Reading a nanobody interface with importin subunit beta-1

The target is importin subunit beta-1 from a flowering plant, possibly a single domain: MFVMPMLQSAAELSAHTSEADDEKLEYTNLLRNGILEAYSGIFQGIKNSTKTQLLIPHALHILQFLHSIYMEKDMDDVVMKTAIGVLGDLADTLGSNASSLFQQSLSSRDILSECLSSEDHLIKESAEWARLAIGRAIYV

The starting binder is a nanobody: QLQLVESGGGLVQAGGSLRLSCTASGSAYTMGWFRQGPGKEREFVAYINVLRGNTYYADSVKGRFTISRDNAKNTLYLQMNSLKSEDTAVYYCAAVDHERIFENVWGKGTRVTVSS

In silico complex, binder last:
Amino acid sequence: MFVMPMLQSAAELSAHTSEADDEKLEYTNLLRNGILEAYSGIFQGIKNSTKTQLLIPHALHILQFLHSIYMEKDMDDVVMKTAIGVLGDLADTLGSNASSLFQQSLSSRDILSECLSSEDHLIKESAEWARLAIGRAIYV
Amino acid sequence: QLQLVESGGGLVQAGGSLRLSCTASGSAYTMGWFRQGPGKEREFVAYINVLRGNTYYADSVKGRFTISRDNAKNTLYLQMNSLKSEDTAVYYCAAVDHERIFENVWGKGTRVTVSS
Repeated sequence: MFVMPMLQSAAELSAHTSEADDEKLEYTNLLRNGILEAYSGIFQGIKNSTKTQLLIPHALHILQFLHSIYMEKDMDDVVMKTAIGVLGDLADTLGSNASSLFQQSLSSRDILSECLSSEDHLIKESAEWARLAIGRAIYV
Repeated sequence: QLQLVESGGGLVQAGGSLRLSCTASGSAYTMGWFRQGPGKEREFVAYINVLRGNTYYADSVKGRFTISRDNAKNTLYLQMNSLKSEDTAVYYCAAVDHERIFENVWGKGTRVTVSS
């Protein structure tokens, strides 16, 4: 789990990028997507292991990062598709350990509900996966 | 620090209506209502996305409850119609603070009692 502090630092830096420059925004979105893919790889690598408990302290920072991407006025569809997939991967990996985290979070509910209503069929499809994973963490 | 103040709770007969209000002292991204019935865990009721205006409801209240917001007054409303005894609860206003977006800011709650 030594890579987690580096990913968190990169996520925080990418969240503070100005939206005024189209080239900087494109680079920022590539960076954001790379960070999200790294999270997904980590989750898949430790799924069904005793190490899943180590993700709990990082879950809040990951959710912060997803929210910052979601609040972007000119949100990139590819980044958002990856982001909602990571939300689902987090729920799937943590299982019932994430129950209270997802039950009480208005931010997570807002992100999920918006993506389920998306006009982009790829975002909507990824959101359906995330809905099922979160449901298993909360209700089962 | 963001503060939320609820009002409008009270005693009402089954089938009746109430309107709850929640005034926020500052900016919020998303605002919503939760409730806690006697001996139960706090459960989600409804929220509104402040930025996009979209609304979302728990299945148990769909068609009976309406959430809305007055942006000029920074006030959240919950119109509760066709009330049932199972709606008896303390209703809590919640909002997402821009500094701690995973942790809702909570009001102190307003009690709603639905008598049969």

Numbering is sequential along each chain and follows no antibody scheme. All structures and outcomes here are model predictions, not experimental findings.

The site is mostly helical. One target stretch presents Leu60, Leu63, Gln64, His67, Tyr70 and Met71. Another runs from Leu101 through a loop at Gln104 and Ser105 to Leu106, Arg109, Asp110, Ser113 and Glu114. Each variant is made from, and compared with, the best design so far, called the incumbent.

Problem. Binder Thr30 hydrogen-bonds to target Asp110, while binder Arg52 rests against target Tyr70 and hydrogen-bonds to it. What follows from changing threonine 30 to lysine and arginine 52 to isoleucine?

Solution. The calculation disfavors the pair. No reliable binding arrangement emerges, and neither substitution can be blamed alone.

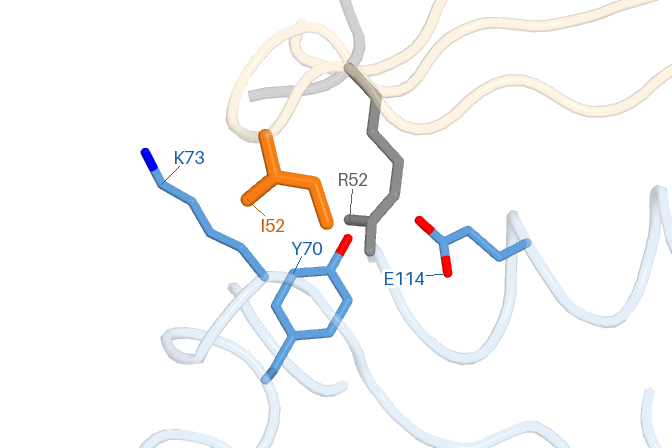
Arginine 52 to isoleucine, with the old side chain gray, the new one orange, and target Tyr70, Lys73 and Glu114 blue. These views use one predicted model apiece and draw its polar contacts as dashes; the text follows the consensus of the predictions, so the two can differ.

Problem. What about arginine 52 to tryptophan alone, at the same contact with target Tyr70?

Solution. This is also disfavored, and the binder's placement is uncertain. A bulky ring probably cannot replace arginine's flexible, charged reach.

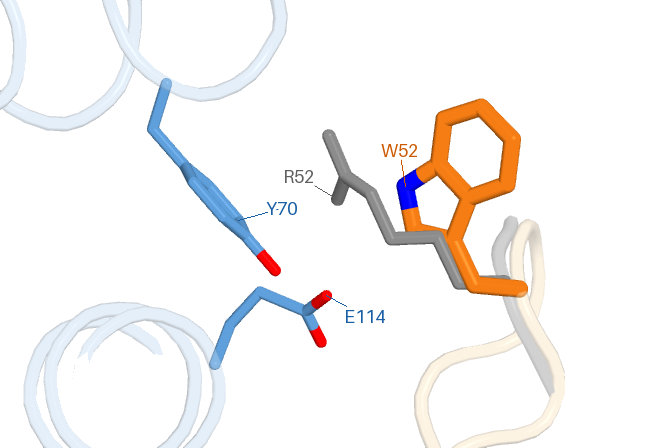
Arginine 52 to tryptophan, overlaid on the incumbent's pose near target Tyr70 and Glu114.

Problem. Binder Phe102 lies against target Leu60, Leu63 and Gln64. How does phenylalanine 102 to leucine fare?

Solution. It is favored and becomes the incumbent. Leu102 keeps both target leucines and gives up Gln64, which does not obviously explain the gain.

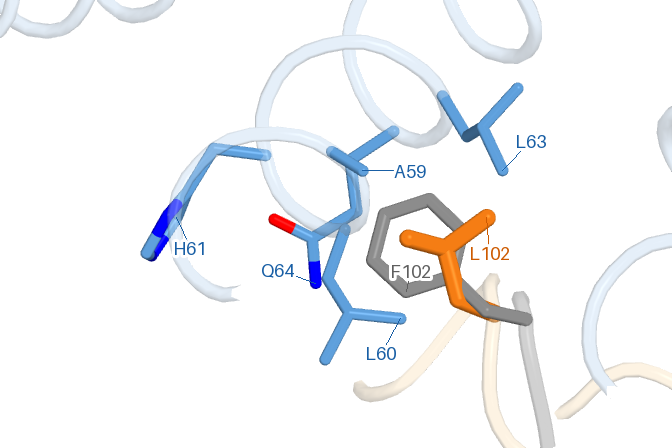
Phenylalanine 102 to leucine, with target Leu60, Leu63 and Gln64.

Problem. Binder Val50 has no lasting target contact, and binder Ile101 touches target Gln64 and His67. What comes of valine 50 to tryptophan with isoleucine 101 to glycine?

Solution. The calculation favors the variant, and both substitutions carry forward. Trp50 reaches target Met71, while Gly101 only grazes target His67 and Ser107. A broad ring against methionine may outweigh the lost isoleucine contacts, though the two effects are not separated.

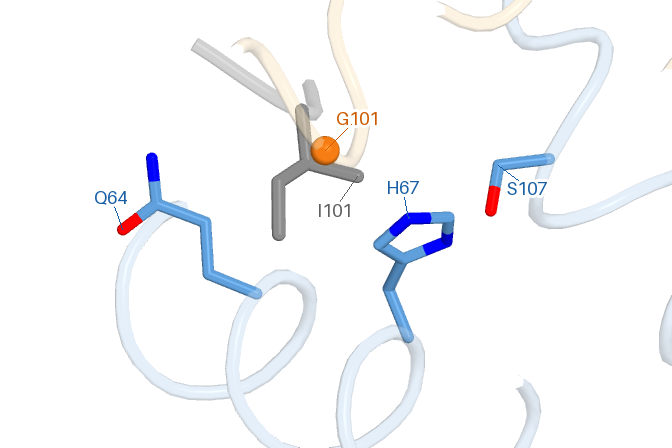
Isoleucine 101 to glycine, with target Gln64, His67 and Ser107.

Problem. Binder Met31 brushes target Leu106. Binder Asn104 lies against that leucine and hydrogen-bonds to the target backbone at Gln104 and Leu106. What happens with methionine 31 to isoleucine and asparagine 104 to tryptophan?

Solution. The pair is strongly disfavored and yields no dependable complex. Losing the backbone bonds is a plausible cause, although Ile31 may contribute.

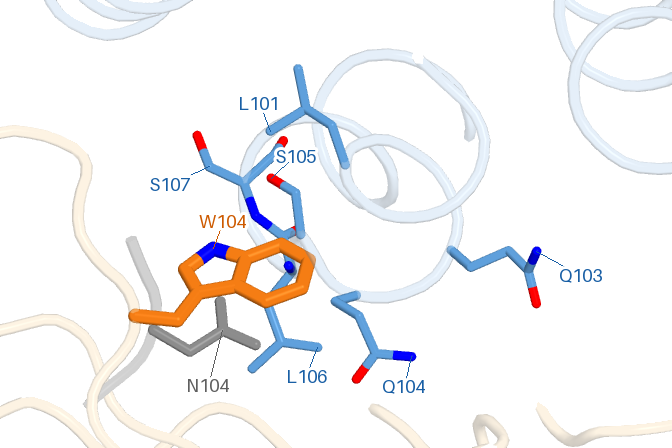
Asparagine 104 to tryptophan, overlaid on the incumbent's pose near target Gln104, Ser105 and Leu106.

Problem. Binder Leu102 now touches target Leu63 and Ser107. What does leucine 102 to tyrosine do?

Solution. Favored by the calculation, tyrosine joins the incumbent. It contacts target Leu60, Leu63, Leu101, Ser105 and Ser107, hydrogen-bonds to Ser105, and bonds through its backbone to Gln64. A ring with a polar tip seems to suit this mixture of leucines and serines.

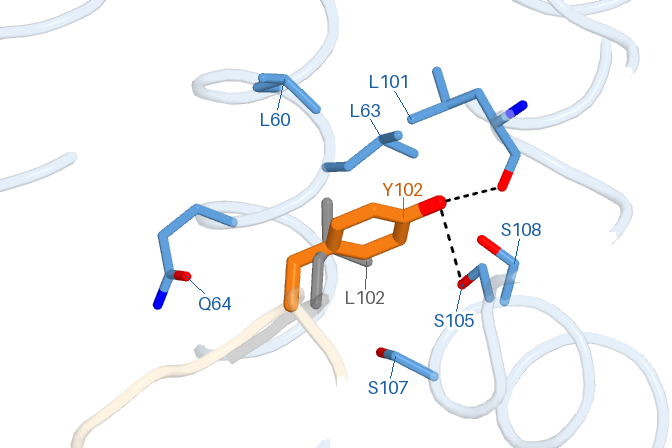
Leucine 102 to tyrosine, among target Leu60, Leu63, Leu101, Ser105 and Ser107.

Problem. Binder Asn104 still bonds to the target backbone and touches target Leu106. How does asparagine 104 to isoleucine compare?

Solution. It is strongly disfavored, with no trustworthy pose. Isoleucine is similar in size but has no amide, suggesting that the hydrogen bonds are what matter.

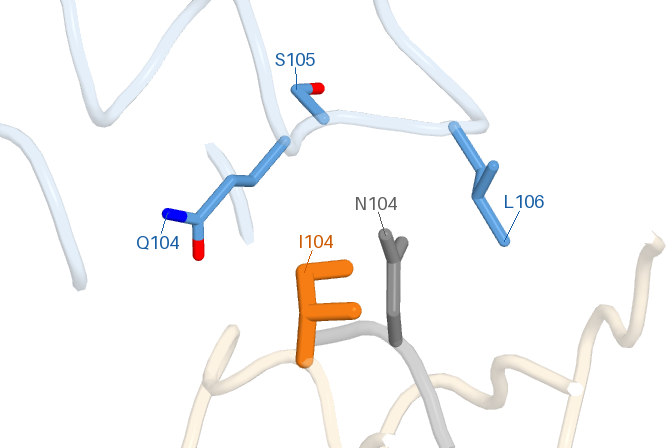
Asparagine 104 to isoleucine, with target Gln104, Ser105 and Leu106.

Problem. Binder Tyr47 covers target Leu106, Arg109 and Asp110, bonding to Ser113 and the Arg109 backbone. Binder Arg52 now forms a salt bridge with target Glu114. What follows from tyrosine 47 to arginine and arginine 52 to histidine?

Solution. The calculation strongly disfavors this variant and cannot place it with confidence. Lost aromatic packing, a lost charge pair, or both could be responsible.

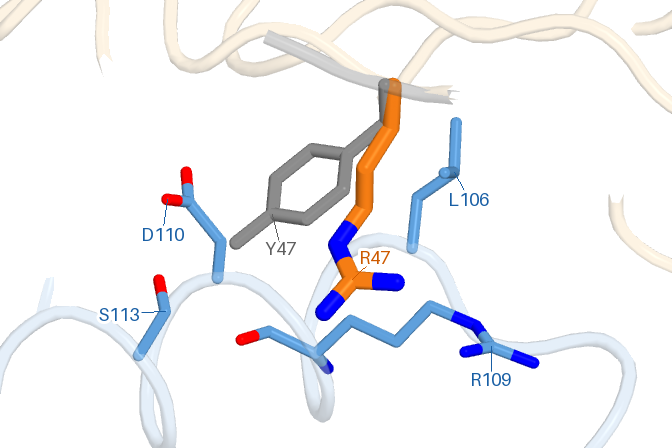
Tyrosine 47 to arginine, overlaid on the incumbent's pose near target Leu106, Arg109, Asp110 and Ser113.

Problem. What does arginine 52 to glutamate do alone, at the salt bridge with target Glu114?

Solution. It is heavily disfavored, leaving the pose unresolved. Two neighboring carboxylates would probably repel each other.

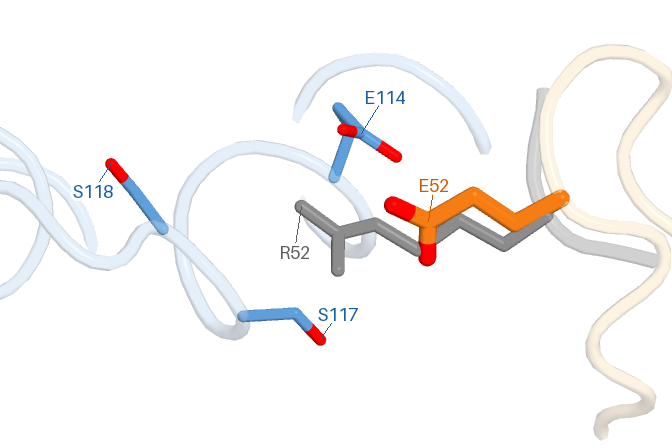
Arginine 52 to glutamate, overlaid on the incumbent's pose near target Glu114, Ser117 and Ser118.

Problem. Binder Tyr29 touches target Met71, and binder Asn49 hydrogen-bonds to target Asp110 and Ser113. How do tyrosine 29 to leucine and asparagine 49 to glycine fare together?

Solution. The pair is favored, and both are kept. Leu29 retains the Met71 contact, while Gly49 hardly reaches Asp110. Binder Trp50 gains contact with target Lys73 and a hydrogen bond to the Met71 backbone. Glycine may let its neighbor settle, but neither substitution is tested alone.

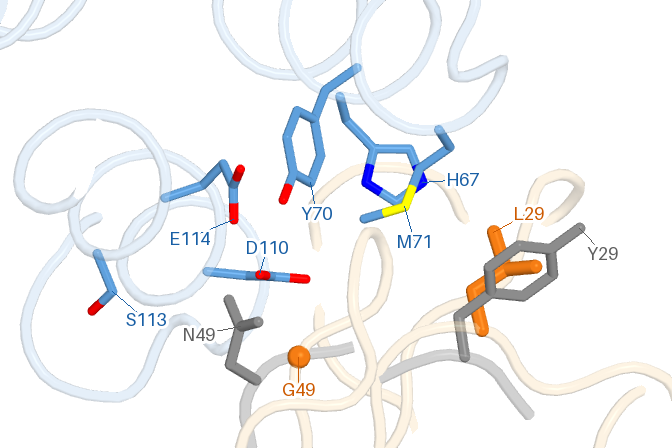
Asparagine 49 to glycine and tyrosine 29 to leucine, with target Met71, Asp110 and Ser113.

Problem. Binder Thr30 sits against target Leu106 and Asp110, hydrogen-bonding to the latter. What is the effect of threonine 30 to serine?

Solution. The calculation disfavors it. Serine keeps the bond but loses the packing, and binder Trp50 loses its bonds to target Met71 and Asp110. Threonine's methyl group probably helps seat this region.

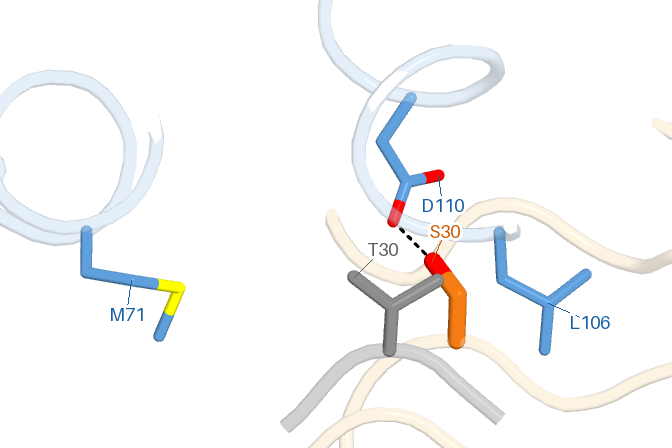
Threonine 30 to serine, with target Met71, Leu106 and Asp110.

Problem. Binder His98 touches target Met71. Binder Tyr102 fills its pocket, now bonding to target Ser105, Ser108 and the Leu101 backbone. What comes of histidine 98 to valine with tyrosine 102 to phenylalanine?

Solution. This variant is strongly disfavored. The binder shifts, and although Val98 still touches Met71, Phe102 retains only target Leu63 and Ser105. The missing hydroxyl may explain part of the drop.

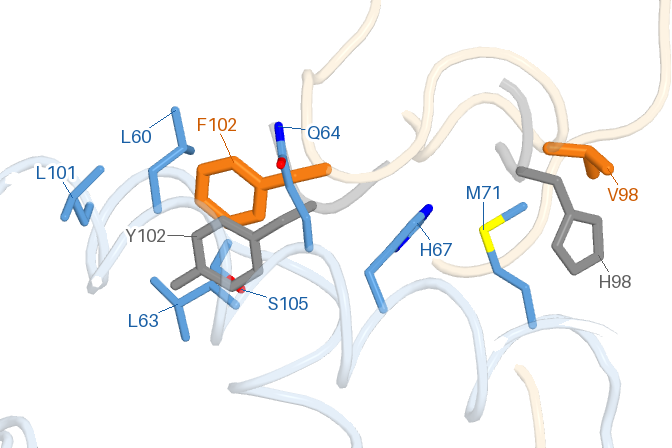
Tyrosine 102 to phenylalanine and histidine 98 to valine, with target Leu63, Met71 and Ser105.

Problem. Binder Arg100 only skims target Gln64. What does arginine 100 to lysine do?

Solution. The calculation is about neutral, so the incumbent stays. Lysine is equally peripheral and keeps the charge, which probably explains the indifference.

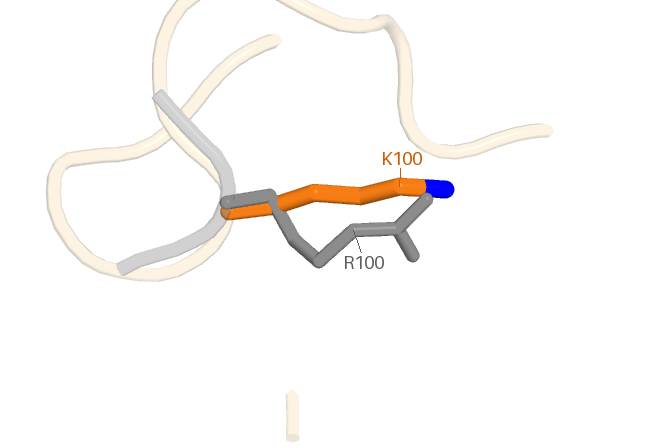
Arginine 100 to lysine, with no target residue near enough to draw.

Problem. How does asparagine 104 to leucine fare, where the binder's amide bonds to the backbone of target Gln104 and Leu106?

Solution. It is disfavored by a wide margin, and no credible pose results. Leucine resembles asparagine in shape, again pointing to a need for the amide.

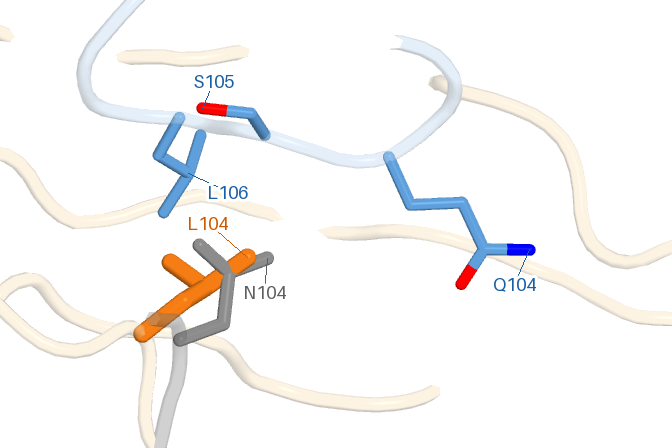
Asparagine 104 to leucine, overlaid on the incumbent's pose near target Gln104, Ser105 and Leu106.

Problem. Binder Asp97 bonds through its backbone to target His67, and binder Arg100 grazes target Gln64. What about aspartate 97 to leucine with arginine 100 to tyrosine?

Solution. The pair is disfavored. Leu97 makes no persistent contact, and Tyr100 remains marginal. Aspartate may help shape the binder loop, but its role is not isolated.

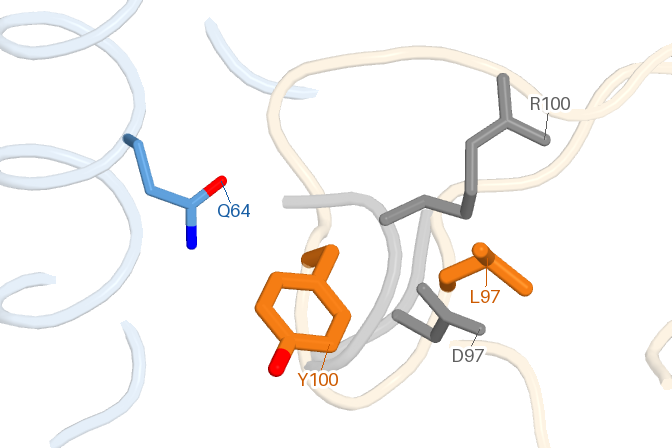
Aspartate 97 to leucine and arginine 100 to tyrosine, with target Gln64.

Problem. What does tyrosine 102 to phenylalanine do alone, given the tyrosine's bonds to target Ser105, Ser108 and the Leu101 backbone?

Solution. The calculation disfavors it, less severely than when paired with Val98. The ring contacts target Leu63, His67, Leu101, Ser105 and Ser107 but forms no hydrogen bonds, supporting a role for the hydroxyl.

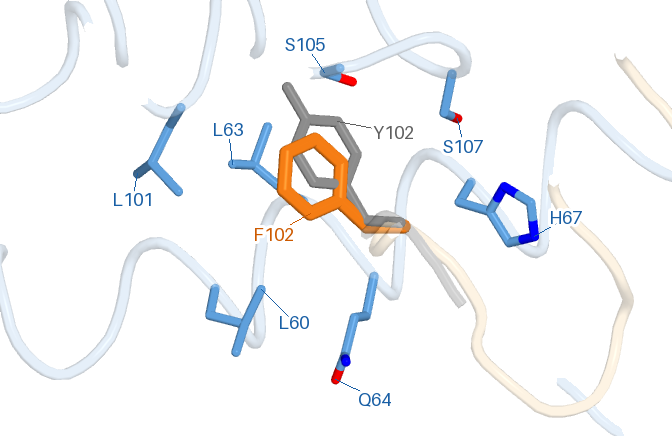
Tyrosine 102 to phenylalanine, with target Leu63, His67, Leu101, Ser105 and Ser107.

Problem. How does tyrosine 102 to methionine fare in that same pocket of target leucines and serines?

Solution. Methionine is disfavored too. It touches target Leu63, Ser107 and Ser108 and bonds through its backbone to Ser105, but apparently cannot replace the ring and hydroxyl.

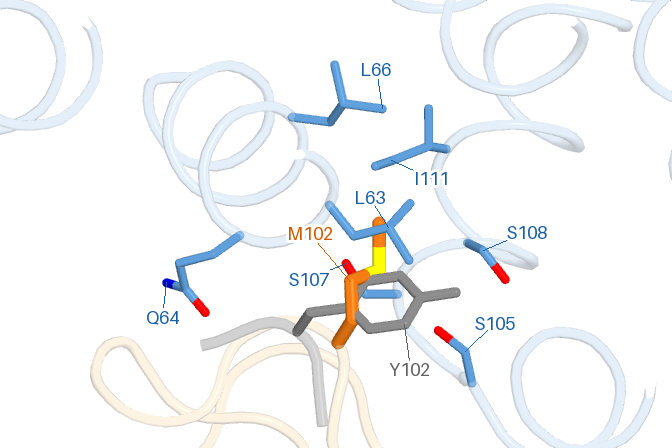
Tyrosine 102 to methionine, with target Leu63, Ser105, Ser107 and Ser108.

The best design overall carries Leu29, Gly49, Trp50, Gly101 and Tyr102. The calculation strongly favors it over the start and predicts its interface with confidence.

Its sequence is: QLQLVESGGGLVQAGGSLRLSCTASGSALTMGWFRQGPGKEREFVAYIGWLRGNTYYADSVKGRFTISRDNAKNTLYLQMNSLKSEDTAVYYCAAVDHERGYENVWGKGTRVTVSS

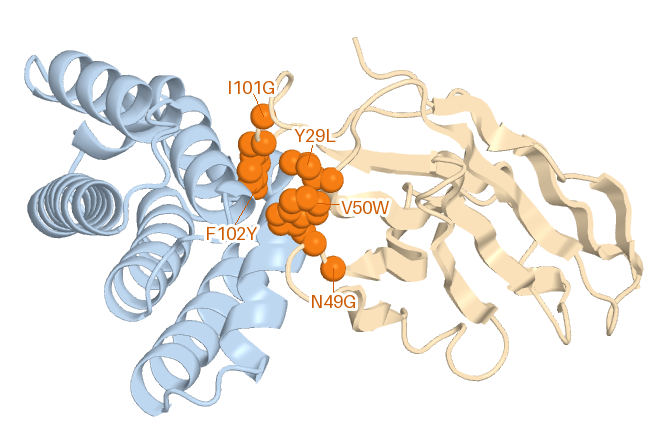
The final complex, with the target pale blue, the binder pale orange, and side chains that differ from the start as orange spheres.

Against this target, the predictions favor tyrosine at binder position 102, with a ring for the target's leucines and a hydroxyl for its serines. They favor asparagine at binder 104 to bond with the target backbone, threonine at 30 against target Leu106 and Asp110, and positively charged arginine at 52 opposite target Glu114.

Evidence from paired substitutions also supports binder Tyr47 across the target helix at Arg109 and binder Trp50 beside target Met71, accompanied by Leu29, Gly49 and Gly101. Binder position 100 tolerates lysine. The predictions argue against hydrophobic replacements at binder 104, negative charge or tryptophan at 52, trimming Thr30 to serine, and giving up the hydroxyl at 102.